# Mutating a nanobody against a Flavobacterium Aha1-like protein

The chemical problem at this site is to cover methionine and aromatic side chains that lie among many charged groups, most of them acidic. Burying the nonpolar surface is favourable, but stripping water from a neighbouring carboxylate is costly unless it finds a new partner. The target is an Activator of Hsp90 ATPase-like protein from Flavobacterium, possibly a single domain of it, and the binder is a 126-residue nanobody. All structures and binding outcomes here are computed predictions, not experimental observations.

Target sequence: MSAKIIHKTVNLKASPERVWQVLLESPYIEEWYAEFGEDLKVETDWSPGSKYRVVDKNGFGMIGKIAENVPMKTLSIEPEGMVKDHKDDFESAEAKQLKGNRETYWLSETAEGTKLDIESACSEEYADMMADMWDKALVIIKKLSEK

Starting nanobody: QVQLVESGGGLVQAGGSLRLSCAVSGRTSRIRALGWFRQAPGKEREFVATIIVIDGKTLYADSVKGRFTISRDTAKNMVFLQMNSLKIEDTALYYCAVLNVFFGVIDLSGSNVDYWGQGTQVTVSS

Modelled complex:
């Protein structure tokens, strides 16, 4: 199964500080995460190397780690496994296929605010769906950032 | 929130065809994948087919590939399962479902389905 990288760029009329808040902090992250899954809960302290666990109300989700966190510049998340029925799964074929994937955010300061670049891996079969999810999430991110 | 109503089940001879329908209503704006599962007596509910809303791509269980076709009428909010070359082992209660999608991954196991229909019985006789 081939991996595909989704690239998205958006210019935001907001400070890097505000954009970072919208990307990481409640209640903002839950609002745009709603495009990726129902009622998502994020469990992490955001420090590099720490666990990153995101699950929906039914215990389905992903577990991984914070690969990089340079505040207001770069956040990178590395999936390591799935969560099924509230239980971590590192050993299934599904979980092992996540190895090497990254979801990375870059912020750059601009004259009018912040440029946000995103790279997110997904399977080729689901790439159009994932790109659509990102498009809709970025509309929400922009709205929340530019309030 | 989302309601799913199946129809079209019945008794059919082996080798025959049947078309199932599912009417989808309610809060549909975040539905990403629709599909069908089935449960034969004494068996676990199993994935049959799904259609991805945004691009119409389809996925099928190996056991039905080439015989079943899932399709969608977006104007009518309907999902269909055309079942051809039916076998006795296709006998089951067939459920329409809104499949869980998590960051572009569709859960095909059936253990975390967002919404289920009530099911429609398909019985294949010799």
């Amino acid at each position: 199964m081939s991996a595909k990288i989704i690239h998205k760029t958006v210019n935001l009329k907001a400070s890097p500080e505000r954009v970072w808040q919208v990307l990481l902090e409640s209640p903002y992250i839950e609002e745009w995460y709603a495009e990726f899954g129902e009622d998502l809960k994020v469990e992490t302290d955001w420090s590099p190397g720490s666990k990153y666990r995101v699950v929906d109300k039914n215990g389905f989700g992903m577990i991984g780690k914070i690969a990089e966190n340079v505040p207001m510049k770069t956040l990178s998340i590395e999936p390591e496994g799935m969560v099924k029925d509230h239980k971590d799964d590192f050993e299934s074929a599904e979980a092992k296929q996540l190895k090497g994937n990254r979801e990375t955010y870059w912020l750059s300061e601009t004259a009018e605010g912040t440029k946000l670049d995103i790279e997110s891996a997904c399977s080729e079969e689901y790439a159009d769906m994932m790109a659509d999810m990102w498009d809709k999430a970025l509309v929400i991110i922009k709205k929340l950032s530019e309030k | 929130q989302v309601q799913l109503v199946e129809s079209g089940g019945g008794l059919v001879q082996a080798g025959g065809s049947l078309r199932l329908s599912c009417a989808v209503s309610g809060r549909t704006s975040r539905i990403r994948a629709l599909g069908w599962f089935r449960q034969a007596p004494g068996k676990e509910r199993e994935f049959v087919a799904t259609i991805i809303v945004i691009d119409g791509k389809t996925l099928y269980a190996d056991s039905v590939k080439g015989r079943f076709t899932i399709s969608r009428d977006t104007a009518k909010n309907m999902v269909f399962l055309q079942m051809n070359s039916l076998k006795i082992e296709d006998t089951a209660l067939y459920y329409c479902a809104v499949l869980n999608v998590f960051f572009g991954v569709i859960d095909l196991s059936g253990s975390n389905v967002d919404y289920w229909g009530q099911g429609t019985q398909v019985t294949v006789s010799s």

Numbering runs sequentially along each chain and follows no antibody scheme. Initially, the binder's CDR1 loop meets helical target residues around Glu35, CDR2 lies against Tyr126 and Met129, and CDR3 reaches from Phe36 to the strand carrying Phe60. Each candidate carries the binder mutations in its heading and is compared with the template, the best design up to that point.

## Isoleucine 52 to valine, aspartate 55 to lysine, asparagine 100 to tyrosine

Computed binding goes down, and the starting design remains the template. Binder Lys55 replaces a like-charge approach to target Asp128 with a salt bridge, and Tyr100 keeps the hydrogen bond to target Asp56 while reaching Gly37 and Glu38. However, the shorter Val52 loses target Tyr126, and binder Phe102 loses target Val54. The lost packing may outweigh the polar gains.

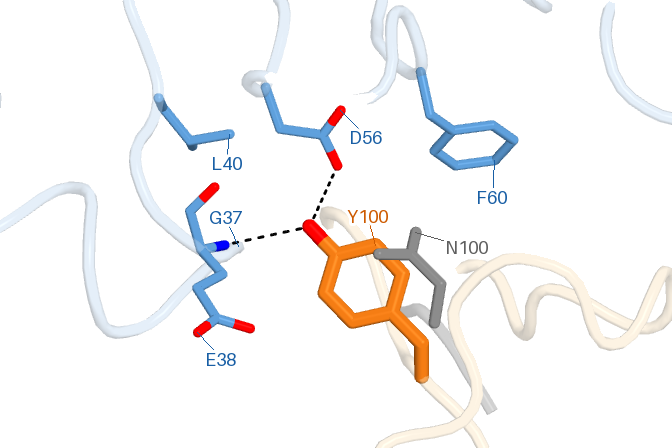
Asparagine 100 to tyrosine near target Gly37, Glu38 and Asp56, with the old side chain gray, the new one orange and target residues blue. Here and below, any dashes link polar atoms that lie close in one sampled model; the description keeps to bonds found in a majority of the models.

## Arginine 32 to leucine, phenylalanine 102 to tryptophan

This candidate is a far poorer predicted binder and cannot be placed reliably on the target. In the template, CDR1 Arg32 forms salt bridges with target Glu35 and Asp132, which leucine cannot do. Tryptophan may also be too bulky for the space beside target Leu40, Val54 and Phe60. Either mutation could be responsible.

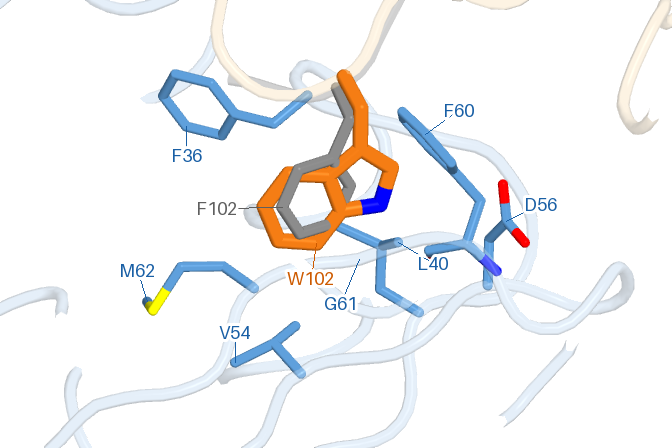
Phenylalanine 102 to tryptophan among target Leu40, Val54, Phe60 and Met62.

## Phenylalanine 102 to leucine, phenylalanine 103 to methionine

Computed binding is essentially unchanged, so the template stays. Binder Leu102 still touches target Leu40, Phe60 and Gly61, but no longer Val54 or Met62. Binder Met103 gives up target Tyr33 and Met130 while preserving the backbone hydrogen bond to Phe36. Neither CDR3 position appears to require an aromatic ring.

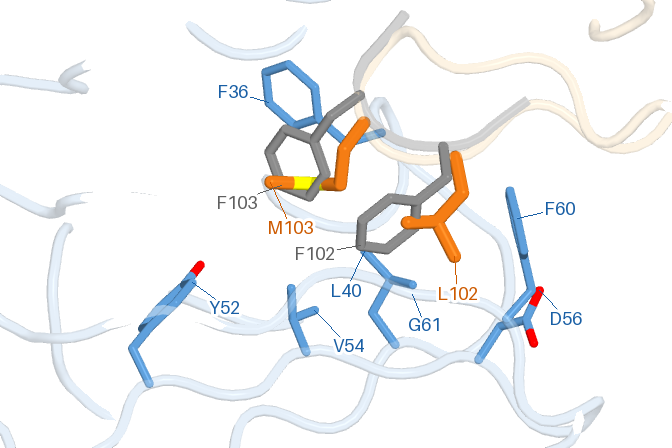
Phenylalanine 102 to leucine and phenylalanine 103 to methionine, with target Phe36, Leu40 and Phe60.

## Phenylalanine 102 to leucine, asparagine 112 to aspartate

The modelled interface is about as good as before, and neither mutation is kept. Binder Leu102 again releases target Val54, which the neighbouring Phe103 picks up as it loses target Met130. Binder Asp112 stays against target Phe60 but leaves Asn58. This redistribution of packing may explain the tolerance.

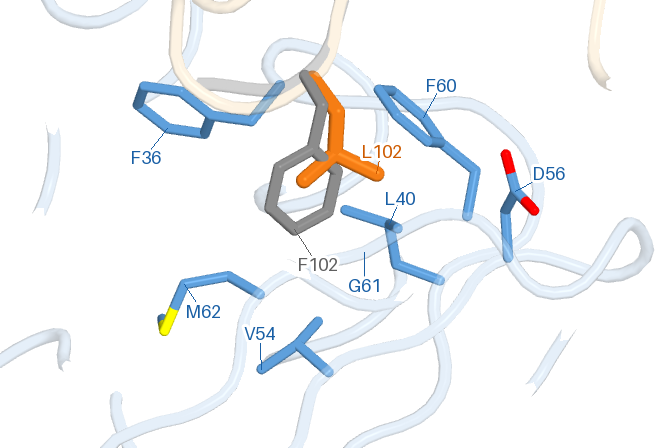
Phenylalanine 102 to leucine beside target Leu40, Phe60 and Gly61.

## Arginine 32 to tyrosine, asparagine 100 to arginine, phenylalanine 103 to serine

The candidate is greatly inferior by the score, with no dependable binding geometry. The mutations remove the charge facing target Glu35 and Asp132, replace the compact partner of target Asp56, and take away the ring lying against target Tyr33 and Phe36. Their effects cannot be separated, although this is another failure lacking binder Arg32.

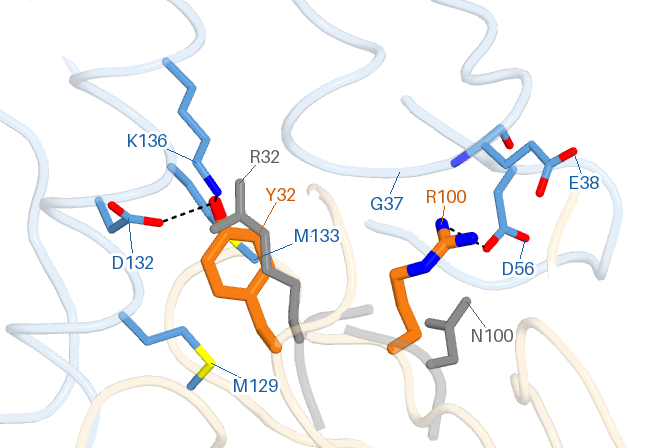
Arginine 32 to tyrosine and asparagine 100 to arginine, with target Glu38, Asp56, Asp132 and Met133.

## Lysine 57 to proline, phenylalanine 102 to valine, aspartate 107 to tyrosine

Computed binding goes up, and this candidate becomes the template. Binder Asp107 touched only target Phe60, whereas Tyr107 extends to Met82 and Lys84. An aromatic ring plausibly suits this largely nonpolar strand surface better than a carboxylate. The smaller Val102 retains target Phe60 and Gly61, and Pro57 gives up a hydrogen bond to the backbone of target Glu125. The gain belongs to the set as a whole.

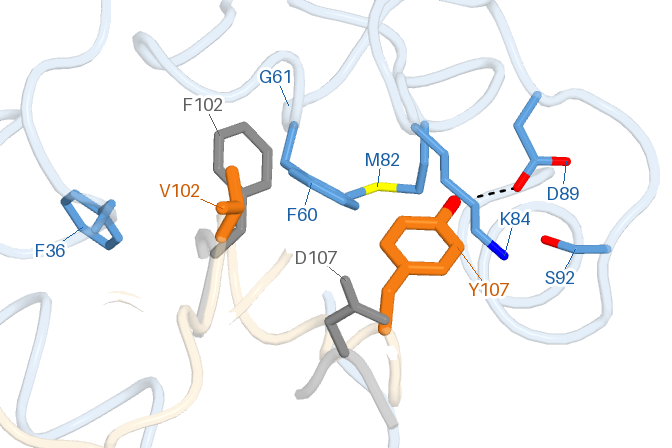
Phenylalanine 102 to valine and aspartate 107 to tyrosine, with target Phe60, Gly61, Met82 and Lys84.

## Isoleucine 52 to arginine, valine 102 to isoleucine

The modelled interface deteriorates sharply. Binder Arg52 keeps target Tyr126 and Met129 and adds a hydrogen bond to the tyrosine, while Ile102 loses target Gly61. The nanobody also shifts, and CDR1 loses contacts with target Glu35, Met129 and Lys136. Since larger residues have been tolerated at 102, a long, charged side chain at the nonpolar position 52 is the likelier cause, though this is unproven.

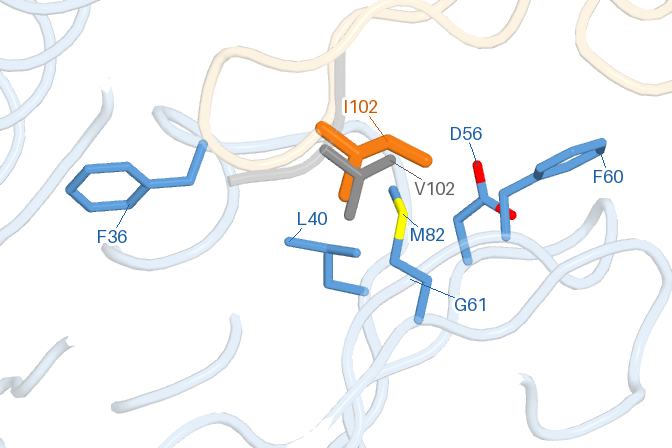
Valine 102 to isoleucine near target Leu40, Phe60 and Gly61.

## Tyrosine 107 to leucine, serine 111 to isoleucine

A much poorer predicted binder results, sitting differently on the target. Binder Leu107 leaves target Phe60, Met82 and Lys84 and only grazes Glu94. Binder Ile111 cannot reproduce the serine's hydrogen bond to target Asp85 and finds no stable partner. Hydrophobicity alone seems insufficient for this part of CDR3.

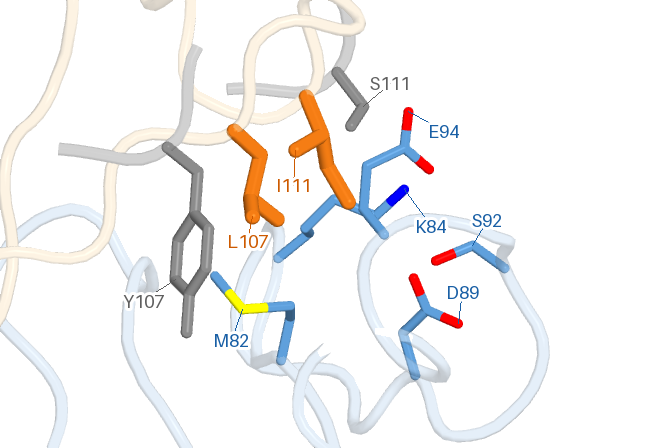
Tyrosine 107 to leucine and serine 111 to isoleucine near target Met82, Lys84 and Glu94, with the old binder superimposed on the new pose.

## Arginine 32 to serine, proline 57 to serine

Computed binding goes down steeply. Binder Ser32 loses the salt bridges to target Glu35 and Asp132 and only brushes Met133, while nearby Ser29 and Arg30 lose contacts too. Position 57 had little contact to lose, so the missing arginine is the more probable explanation, consistent with the leucine and tyrosine candidates.

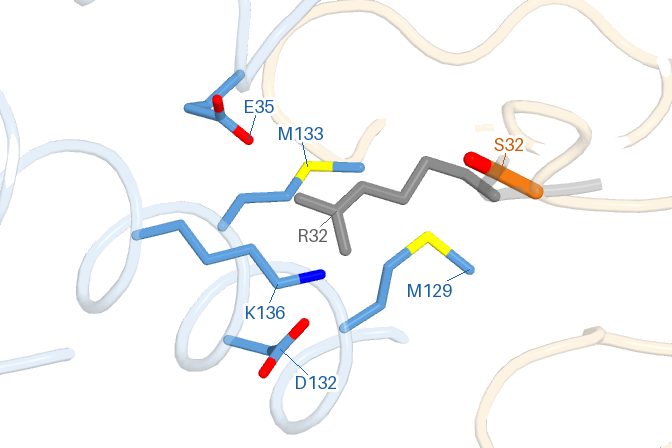
Arginine 32 to serine, with target Glu35, Met129, Asp132 and Met133.

## Serine 111 to arginine, aspartate 114 to tyrosine

The modelled interface improves, and both mutations enter the template. Binder Arg111 turns a hydrogen bond with target Asp85 into a salt bridge. Binder Asp114 sat near the like-charged target Glu38, whereas Tyr114 rests against Glu38 and Asp56, hydrogen bonding to the backbone of the former and to the latter. Both mutations plausibly improve the match to an acidic surface.

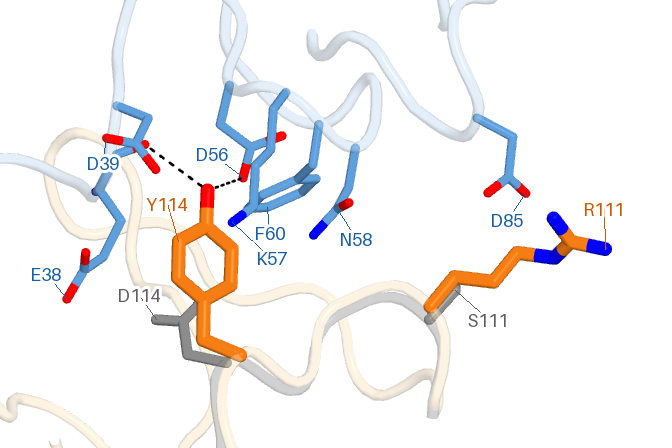
Aspartate 114 to tyrosine and serine 111 to arginine, with target Glu38, Asp56 and Asp85.

## Aspartate 55 to arginine, valine 102 to histidine

This pair is superior by the score and is carried forward. Binder Arg55 converts likely repulsion from target Asp128 into a salt bridge. Lysine made that bridge in an unsuccessful candidate, but alongside different mutations. Binder His102 trades packing against target Leu40 for hydrogen bonds to Asp56 and the Phe60 backbone, so either mutation may contribute.

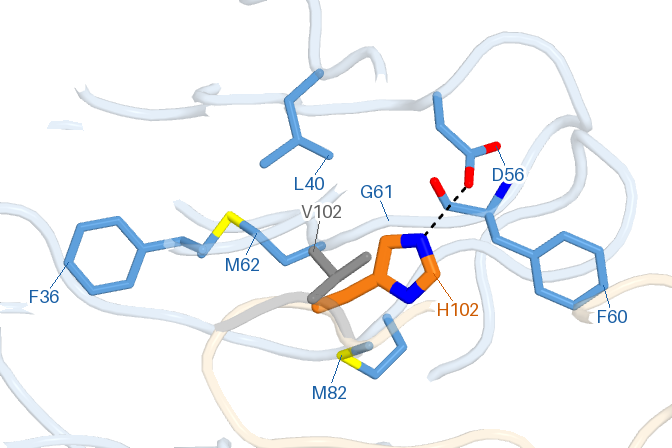
Valine 102 to histidine beside target Leu40, Asp56, Phe60 and Gly61.

## Asparagine 100 to arginine, arginine 111 to serine

Computed binding goes down, and the template is retained. Binder Arg100 gains a salt bridge to target Asp56 but loses the asparagine's contacts with Glu38. Binder Ser111 relinquishes target Asp85 and Phe60, and His102 loses its bond to the Phe60 backbone. The new ion pair apparently does not compensate for these losses.

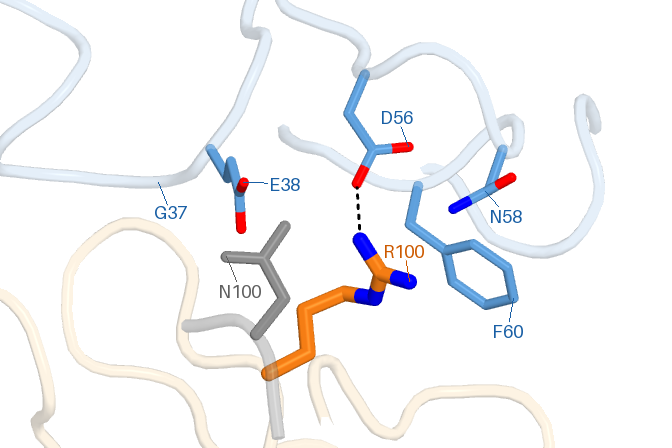
Asparagine 100 to arginine, with target Glu38, Asp56 and Phe60.

## Arginine 30 to asparagine, leucine 59 to lysine, asparagine 100 to proline

The candidate is a poorer predicted binder than the template. Binder Asn30 loses the salt bridge to target Glu35, and Pro100 cannot donate the hydrogen bonds that asparagine made to target Glu38 and Asp56. Position 59 remains marginal to target Tyr126. The lost polar contacts probably outweigh new backbone hydrogen bonds from CDR3 to target Asn58.

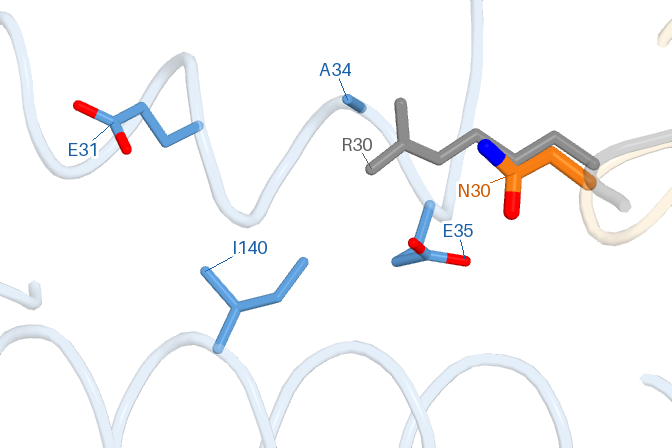
Arginine 30 to asparagine near target Glu31, Ala34 and Glu35.

## Histidine 102 to valine, valine 105 to isoleucine, asparagine 112 to serine

The modelled interface improves, making this the new template. Binder Val102 drops the histidine's hydrogen bonds and regains target Leu40. Binder Ile105 keeps target Met82 and exchanges Leu98 for Met62, while Ser112 stays on Phe60. Elsewhere, binder Tyr107 gains target Gly61 and Ser109 gains Phe60. A closer fit of CDR3 along the strand may underlie the gain, but no single mutation can be credited.

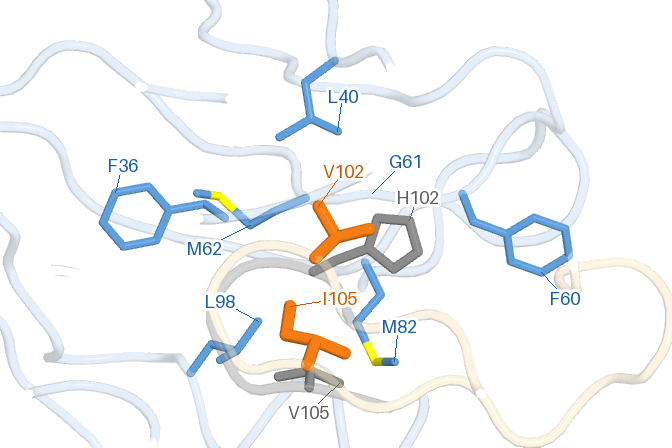
Histidine 102 to valine and valine 105 to isoleucine, with target Leu40, Gly61, Met62 and Met82.

## Tyrosine 107 to serine, serine 109 to methionine

Computed binding goes down markedly, and both mutations are discarded. Binder Tyr107 covered target Phe60, Gly61 and Met82 and hydrogen bonded to the backbones of Gly61 and Val83, whereas serine retains only Phe60. Binder Met109 makes no lasting contact, and Arg111 loses its bridge to target Asp85. Together with the leucine candidate, this suggests that position 107 needs both a broad ring and a hydroxyl with reach.

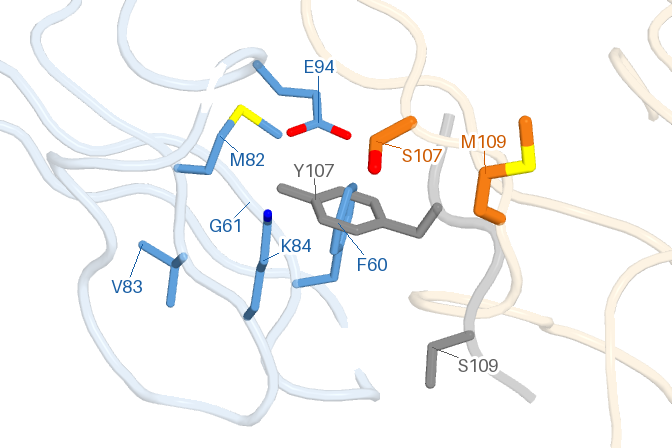
Tyrosine 107 to serine and serine 109 to methionine, with target Phe60, Gly61, Met82 and Val83.

## The resulting design

The best design is the candidate that introduced Ile105. It differs from the start by Arg55, Pro57, Val102, Ile105, Tyr107, Arg111, Ser112 and Tyr114. It is a far better predicted binder, and its interface is modelled with confidence.

Final nanobody: QVQLVESGGGLVQAGGSLRLSCAVSGRTSRIRALGWFRQAPGKEREFVATIIVIRGPTLYADSVKGRFTISRDTAKNMVFLQMNSLKIEDTALYYCAVLNVVFGIIYLSGRSVYYWGQGTQVTVSS

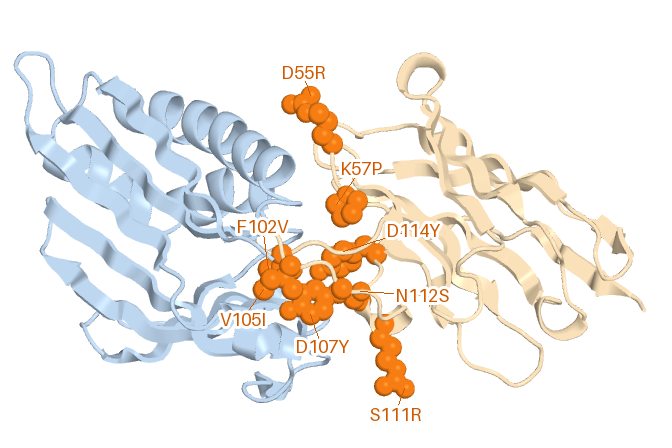
The whole final complex, with the target pale blue, the binder pale orange and side chains that differ from the start as orange spheres.

## What the target asks of a binder

The predictions favor positive charge opposite the target's carboxylates: binder Arg30 and Arg32 at Glu35, Arg32 also at Asp132, Arg55 at Asp128 and Arg111 at Asp85. Near target Glu38 and Asp56 they favor neutral hydrogen bond donors, namely binder Asn100 and Tyr114.

The target's nonpolar surface is best matched by binder Ile52 against Tyr126 and Met129, a hydrophobic residue at 103 against Phe36, Ile105 against Met62 and Met82, and Tyr107 across Phe60, Gly61 and Met82. Binder positions 102 and 112 are more permissive, with valine and serine serving in the best design.

Because every mutation was tested in combination, these assignments remain inferences. The clearest things to avoid are replacing binder Arg32 or Tyr107, which always accompanies a large predicted loss. The predictions also disfavor replacing binder Ile52 or Asn100, and leaving acidic side chains beside target Glu38 or Asp128.